# Tuning a minibinder against peptide-methionine (R)-S-oxide reductase

The target is an amniote peptide-methionine (R)-S-oxide reductase: NTGSLTKCEPSLAKSDWQRKLTPEQFYVTREKGTELPFSGIYLNTKEAGMYHCVCCDSPLFSSEKKYCSGTGWPSFSEAHGTSGSDESNTGILRRLDTSLGLARTEVVCKQAHLGHVFPDGPGPTGQRFCINSVALKFKPSKH

The starting design is a 74-residue minibinder: QVRIFKELYRYDGERPPGVFGHPQPQDGRYFEAPESALDEIHERAQAFRRRNPHPSREEFRRFVEDLERAIRRR

Predicted structure:
Amino acid sequence: NTGSLTKCEPSLAKSDWQRKLTPEQFYVTREKGTELPFSGIYLNTKEAGMYHCVCCDSPLFSSEKKYCSGTGWPSFSEAHGTSGSDESNTGILRRLDTSLGLARTEVVCKQAHLGHVFPDGPGPTGQRFCINSVALKFKPSKH
Amino acid sequence: QVRIFKELYRYDGERPPGVFGHPQPQDGRYFEAPESALDEIHERAQAFRRRNPHPSREEFRRFVEDLERAIRRR
């Protein structure tokens, strides 16, 4: 299995990640897997708050930007900290992904594969961030 | 209404069975479901995941067909 993202950050050994993460979290965040569609715990969540990376705890997506896309994964219209089209103050990065014979745009943080972004989203951004639930940890706001 | 995608295409065929990719809408067929069905869809998917942690394409296709039939009866 050569698809791991763990080699980008020297913070933890593979065995340490395997102890910290469930097998599915490890598969998704460290080996670029995709969770089974419609199965994620945050698929239909509407509660107010912030979605953080399960690996590095960076805030990634606000509930205010979450919507139901019908694609089987949590979907967001923009990353937390985005200003217009500028994502430099967010916890995410974009990478070209040709691993399935398609050109897709991978979305990562420093420690984790998160999912992909597509140009078929709603609103002014037109962006659909299609994110694995198992890569996220939700933190409710007091409101 | 929401669109529930029925097929998740693995374009190059190089990955093991059961690996899924996030789709663009043009990558597969879908059925429409009322938003009121989303919790049932979620519960059925979680049950399927527990029974089939590494499903084949055929197992997934059958799951989606069964799901579509259940939703249409609503």

A binder loop sets His22 into a pocket lined by the target's Trp73, His116, Phe118 and Cys130. The binder's helices lie along the target loop from Leu36 to Asn44, while its first strand reaches target Thr71. All structures and binding changes here come from computer modelling, not measurement.

## Y11P and R49K

With Y11P and R49K in place, the binder is predicted to bind better. Lys49 keeps the arginine's salt bridge to target Glu24 and its packing against Leu36 and Ser39. Tyr11 only grazes target Leu100, and proline finds no stable partner, so the contacts don't explain the gain. This mutant becomes the working design.

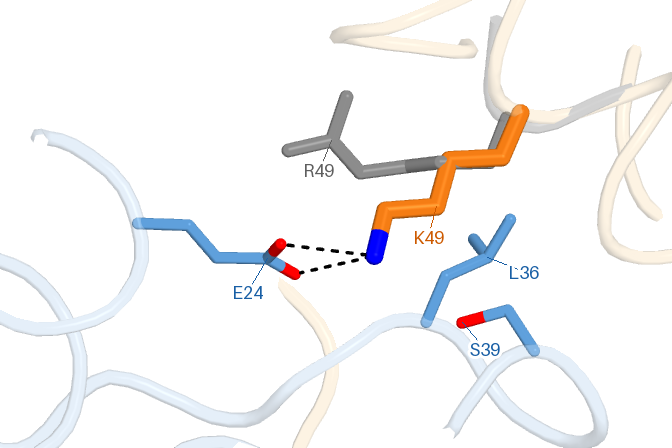
R49K beside target Glu24, Leu36 and Ser39, with the old side chain gray, the new one orange and target residues blue. Dashes in these pictures mark polar contacts in a single prediction; the text goes by what most predictions agree on, which may be fewer bonds.

## G13L and L38Y

Swapped into the working design, G13L and L38Y impair predicted binding. Leu13 just brushes target Leu100, while Tyr38 adds packing against target Phe38, Leu43 and Asn44. The binder shifts, perhaps to accommodate the ring, and its Phe20 leaves target Pro37.

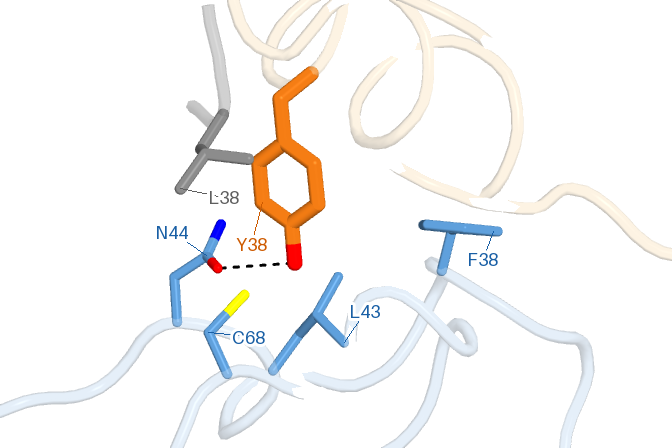
L38Y with target Phe38, Leu43, Asn44 and Cys68.

## F20Y and Q46Y

Predicted affinity after F20Y and Q46Y is reduced. Phe20 normally rests on target Leu36 and Pro37, and Gln46 hydrogen-bonds to the backbone of target Ser39. The tyrosines manage only glancing contacts, and either loss could account for the decline.

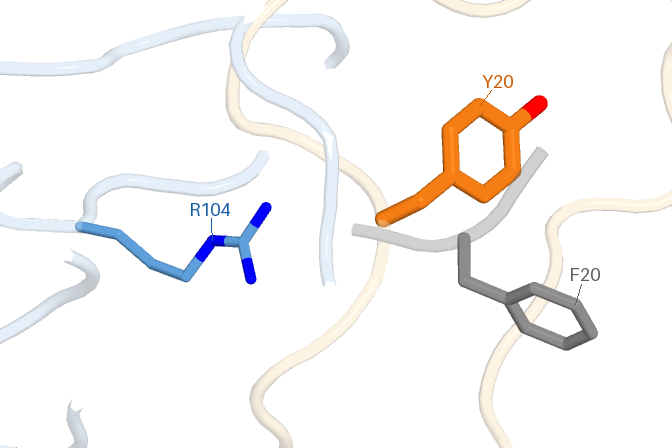
F20Y near target Arg104, with the old binder overlaid on the new pose.

## Q24E and Q46N

For Q24E and Q46N, computed affinity hardly departs from that of the working design. Binder position 24 still leans on target Phe118, and the shorter amide of Asn46 still reaches the backbone of target Ser39. Both swaps seem to preserve what matters, but neither is kept.

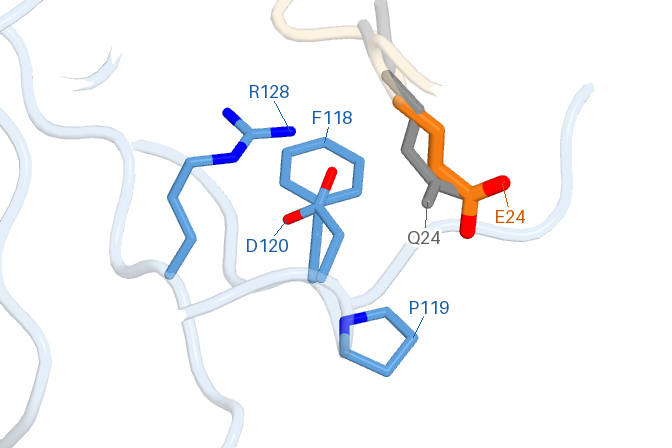
Q24E among target Phe118, Pro119, Asp120 and Arg128.

## Q24S and K49L

My read on Q24S and K49L is a predicted loss in affinity. Ser24 stays against target Phe118. Leu49 packs against target Leu36 and Pro37 but has no charge to pair with Glu24. The missing salt bridge is a plausible cause, though the binder also shifts and its strand contacts rearrange.

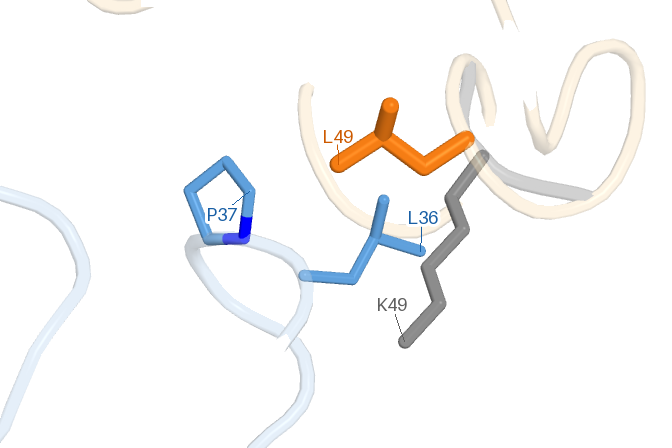
K49L by target Leu36 and Pro37, with the old binder overlaid.

## H22W and H42W

Carrying H22W and H42W, the binder is expected to bind far worse. Trp42 retains a hydrogen bond to the backbone of target Gly40. Trp22, probably too bulky for the pocket, loses all the histidine's contacts, including hydrogen bonds to target His116 and Asn132. The binder moves, and its Phe20 comes away too.

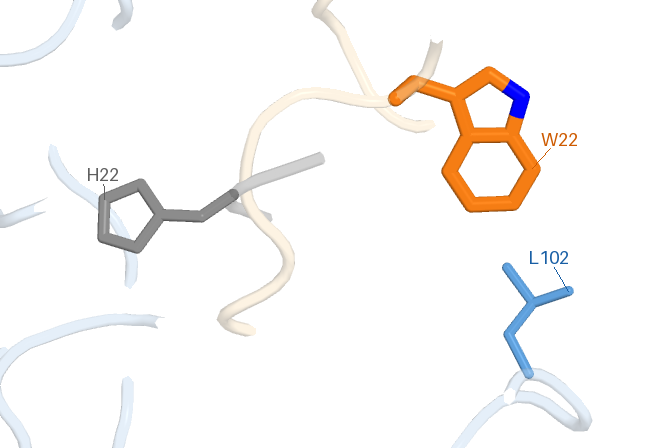
H22W near target Leu102, with the old binder overlaid.

## E14L and H42T

Introducing E14L and H42T leaves modelled binding about the same. Position 14 scarcely meets the target either way. Thr42 gives up the histidine's hold on target Ser39, Gly40, Ile41 and Leu43, but binder Val2 and Leu38 settle onto target Phe38, which may compensate. The working design stays as it is.

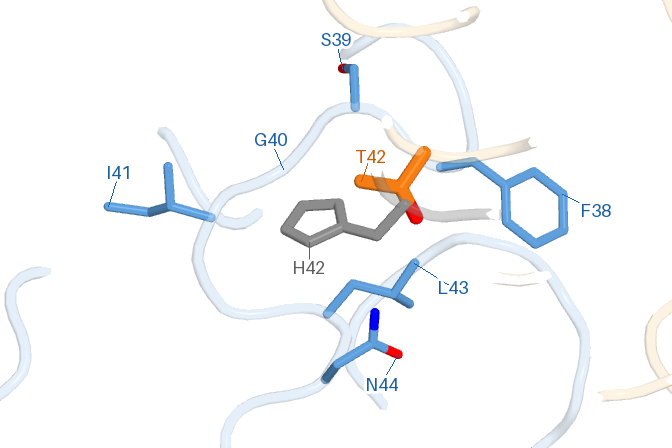
H42T beside target Phe38, Ser39, Gly40, Ile41, Leu43 and Asn44.

## R3Y and F5I

Expected affinity after R3Y and F5I is essentially unchanged. Ile5 loses the phenylalanine's contacts with target Gly70 and Thr71, while Tyr3 takes over the backbone hydrogen bond to Gly70. The strand apparently has more than one acceptable way to dock. Neither mutation is carried forward.

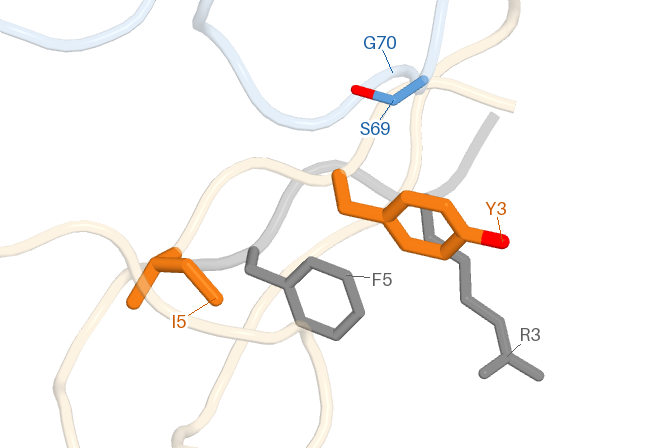
F5I and R3Y near target Ser69 and Gly70, with the old binder overlaid.

## G18E and H42T

G18E with H42T marks a large predicted improvement over the working design. Glu18 lies against target Leu100, where glycine has no side chain to offer, and binder Arg10 now meets target Gly101. Thr42 again makes only light contact. Since H42T was neutral alongside E14L, Glu18 looks the likelier contributor, although it is not tested alone. Both mutations join the working design.

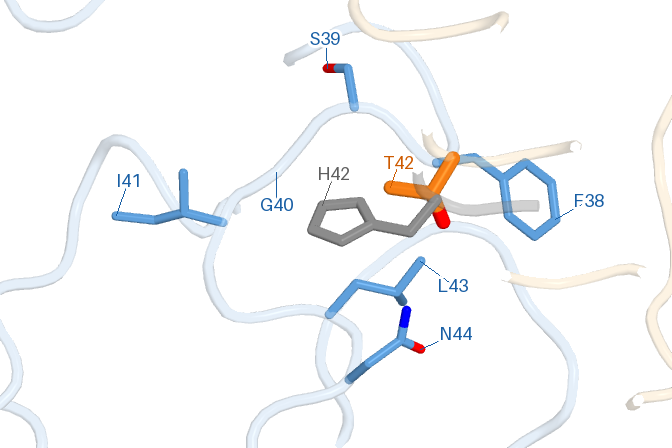
H42T along the target loop from Phe38 to Asn44.

## H22N and Q24G

The prediction for H22N and Q24G reads as a loss in affinity. Asn22 keeps hydrogen bonds to target Arg104 and His116 but no longer reaches Thr34, Trp73, Gly115 or Asn132. A small amide seems only a partial substitute for the ring. Gly24 also gives up firm packing against target Phe118.

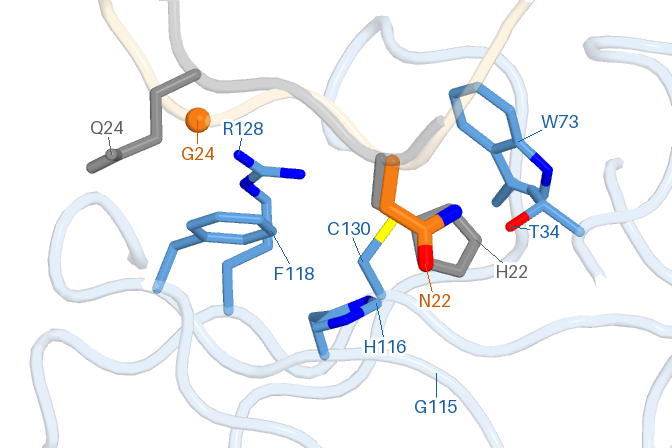
H22N and Q24G among target residues including Trp73, His116, Phe118 and Cys130.

## H22D and P23E

With H22D and P23E, the binder is predicted to bind worse. It adopts a different pose, losing both the histidine's network and the proline's contacts with target Trp73 and Arg128. Two carboxylates are probably costly to bury against this aromatic surface.

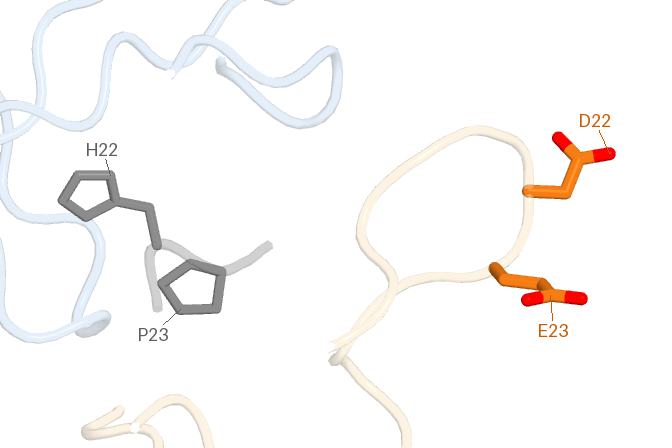
H22D and P23E, with the old binder overlaid and no target residue close enough to draw.

## F20Y and H22D

Putting F20Y and H22D into the working design sharply impairs computed binding. Asp22 again fails to engage the pocket, and position 20 trades target residues Thr34 through Pro37 for Leu102. As the binder shifts, its Pro23 leaves target Trp73, so the loop appears to lose several anchors together.

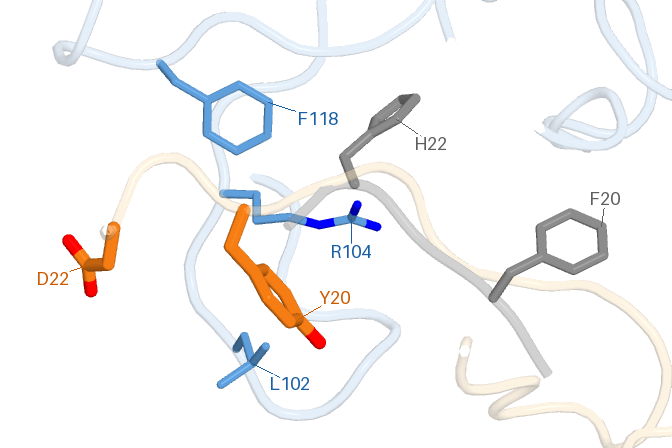
H22D and F20Y near target Leu102, Arg104 and Phe118, with the old binder overlaid.

## E18G and F48M

Modelled affinity falls after E18G and F48M. Met48 still touches target Leu36, as the phenylalanine does. Returning to Gly18 removes the contact with target Leu100, and binder Arg10 leaves target Gly101. That fits a useful role for Glu18, though methionine may share the blame.

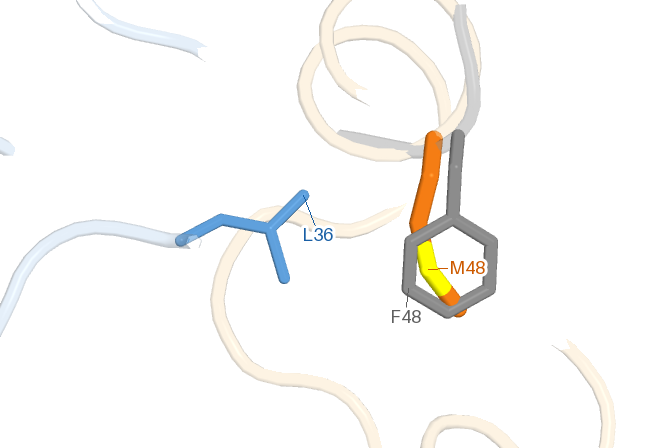
F48M against target Leu36.

## L38A and F60V

L38A and F60V bring a steep decline in predicted affinity. Ala38 cannot reach target Phe38 and Asn44 as leucine does, and Val60 keeps target Leu36 but loses Pro37. Trimming both side chains probably leaves this hydrophobic stretch poorly covered.

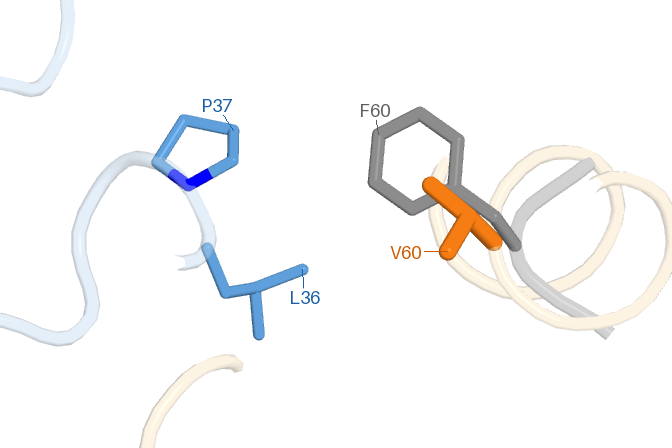
F60V beside target Leu36 and Pro37.

## R10Y and F60I

I read R10Y and F60I as a large loss in expected affinity. Tyr10 drops the arginine's contact with target Gly101, and Ile60 holds neither Leu36 nor Pro37 in the shifted complex. As with valine, being hydrophobic may not be enough at position 60 without the ring's reach.

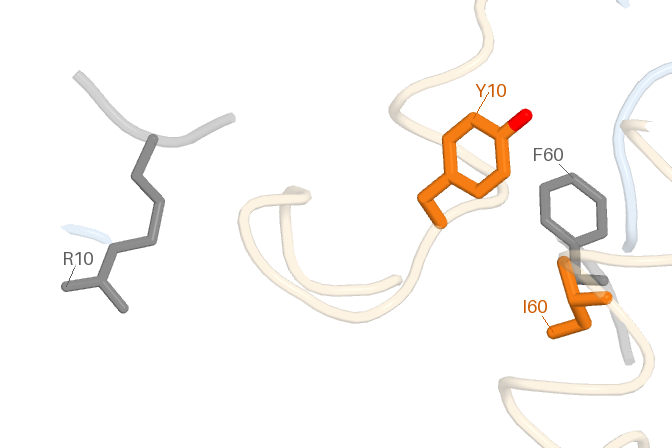
R10Y and F60I, with the old binder overlaid and no target residue within drawing range.

## E18H and F48Y

With E18H and F48Y in place, modelled binding is far worse. His18 leaves target Leu100 and merely skims Lys32 and Ser99, while Tyr48 loses target Leu36. The added hydroxyl may suit that nonpolar spot poorly, but the two effects cannot be separated.

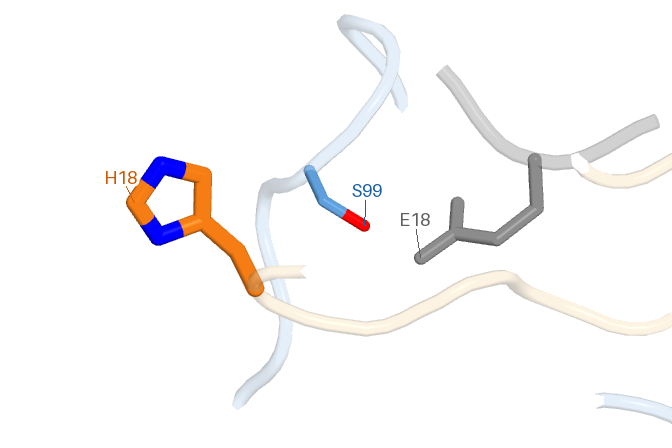
E18H near target Ser99, with the old binder overlaid.

## L8F and Q24R

Added to the working design, L8F and Q24R weaken predicted binding. Neither residue at position 8 makes lasting target contact, and Arg24 still rests on target Phe118. The contacts offer no clear explanation, although a positive charge near target Arg128 could be unfavorable.

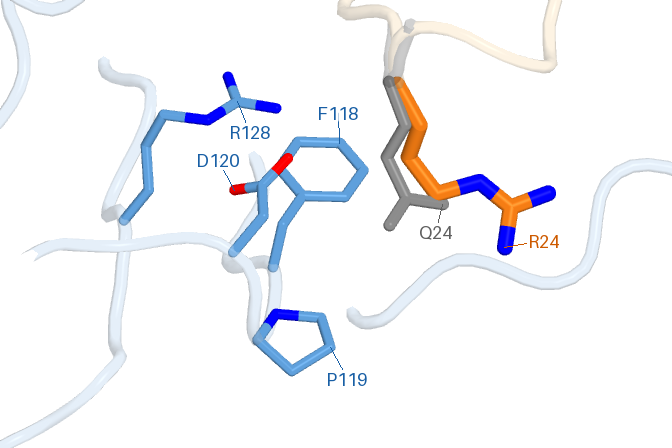
Q24R among target Phe118, Pro119, Asp120 and Arg128.

## F20Y and H22E

Computed affinity after F20Y and H22E is greatly reduced. Both positions lose their hold, the binder shifts, and its Pro23 parts from target Trp73 and Arg128. Glutamate replaces the histidine's contacts no better than aspartate, suggesting that the pocket disfavors an acid of either length.

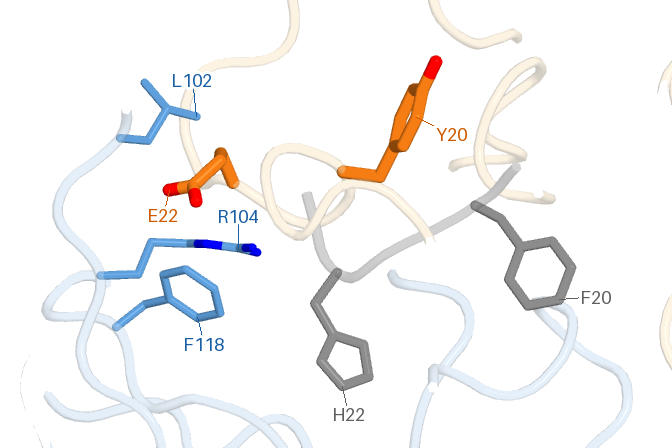
H22E and F20Y near target Leu102, Arg104 and Phe118, with the old binder overlaid.

## L8F and P17G

For L8F and P17G, predicted affinity drops far below that of the working design. This time Phe8 nestles against target Pro37, Phe38, Thr71 and Trp73, but the binder moves, pulling its Val2 off target Phe38 and its Arg10 off target Gly101. Pro17 hardly touches the target, so any cost from glycine may come from a floppier loop.

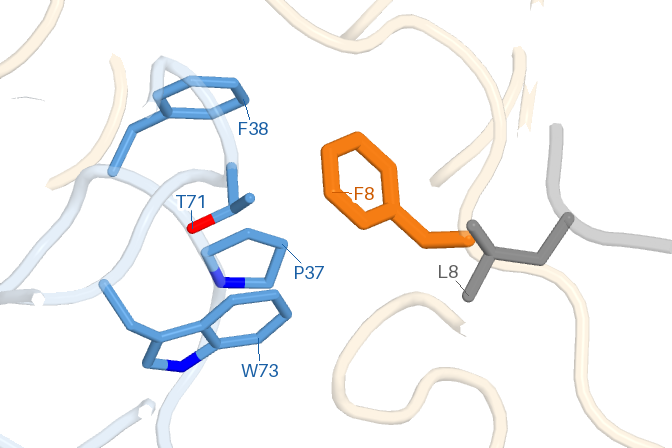
L8F among target Pro37, Phe38, Thr71 and Trp73, with the old binder overlaid.

## The resulting design

The best design carries Y11P, G18E, H42T and R49K, and is predicted to bind far better than the start, with a confidently modelled interface.

Its sequence is: QVRIFKELYRPDGERPPEVFGHPQPQDGRYFEAPESALDEITERAQAFKRRNPHPSREEFRRFVEDLERAIRRR

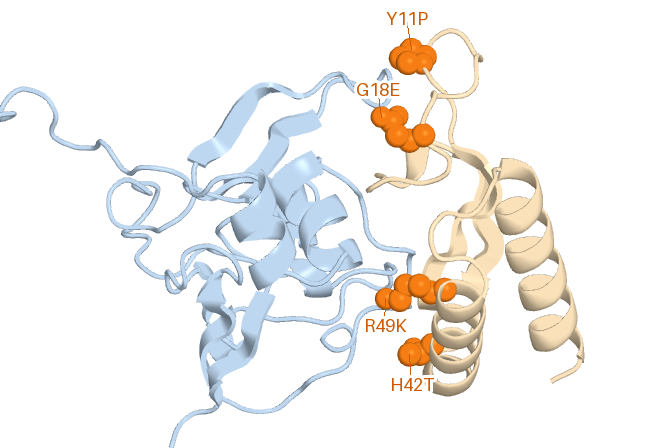
The final complex, with the target pale blue, the binder pale orange and side chains that differ from the start as orange spheres.

## What this target wants

Because the mutations come in pairs, individual preferences are inferences. The predictions most consistently favor histidine at binder position 22, where one compact ring both packs into the pocket and hydrogen-bonds to target His116 and Asn132. Binder Pro23 supports it against target Trp73.

They also favor hydrophobic cover for target Leu36, Pro37 and Phe38, supplied by phenylalanines at binder positions 20, 48 and 60 and leucine at 38. Around that core, they prefer glutamate at 18 against target Leu100, an amide at 46 for the backbone of target Ser39, and a positive charge at 49 for target Glu24. Binder positions 3, 5 and 42 look more forgiving, and 24 accepts glutamine or glutamate.

The changes to avoid are acidic, smaller or bulkier residues at 22, tyrosine at 20 or 48, and smaller side chains at 60. Extra rings at 8 or 38 also deserve caution, since their new contacts come with a shifted binder and weaker predicted binding.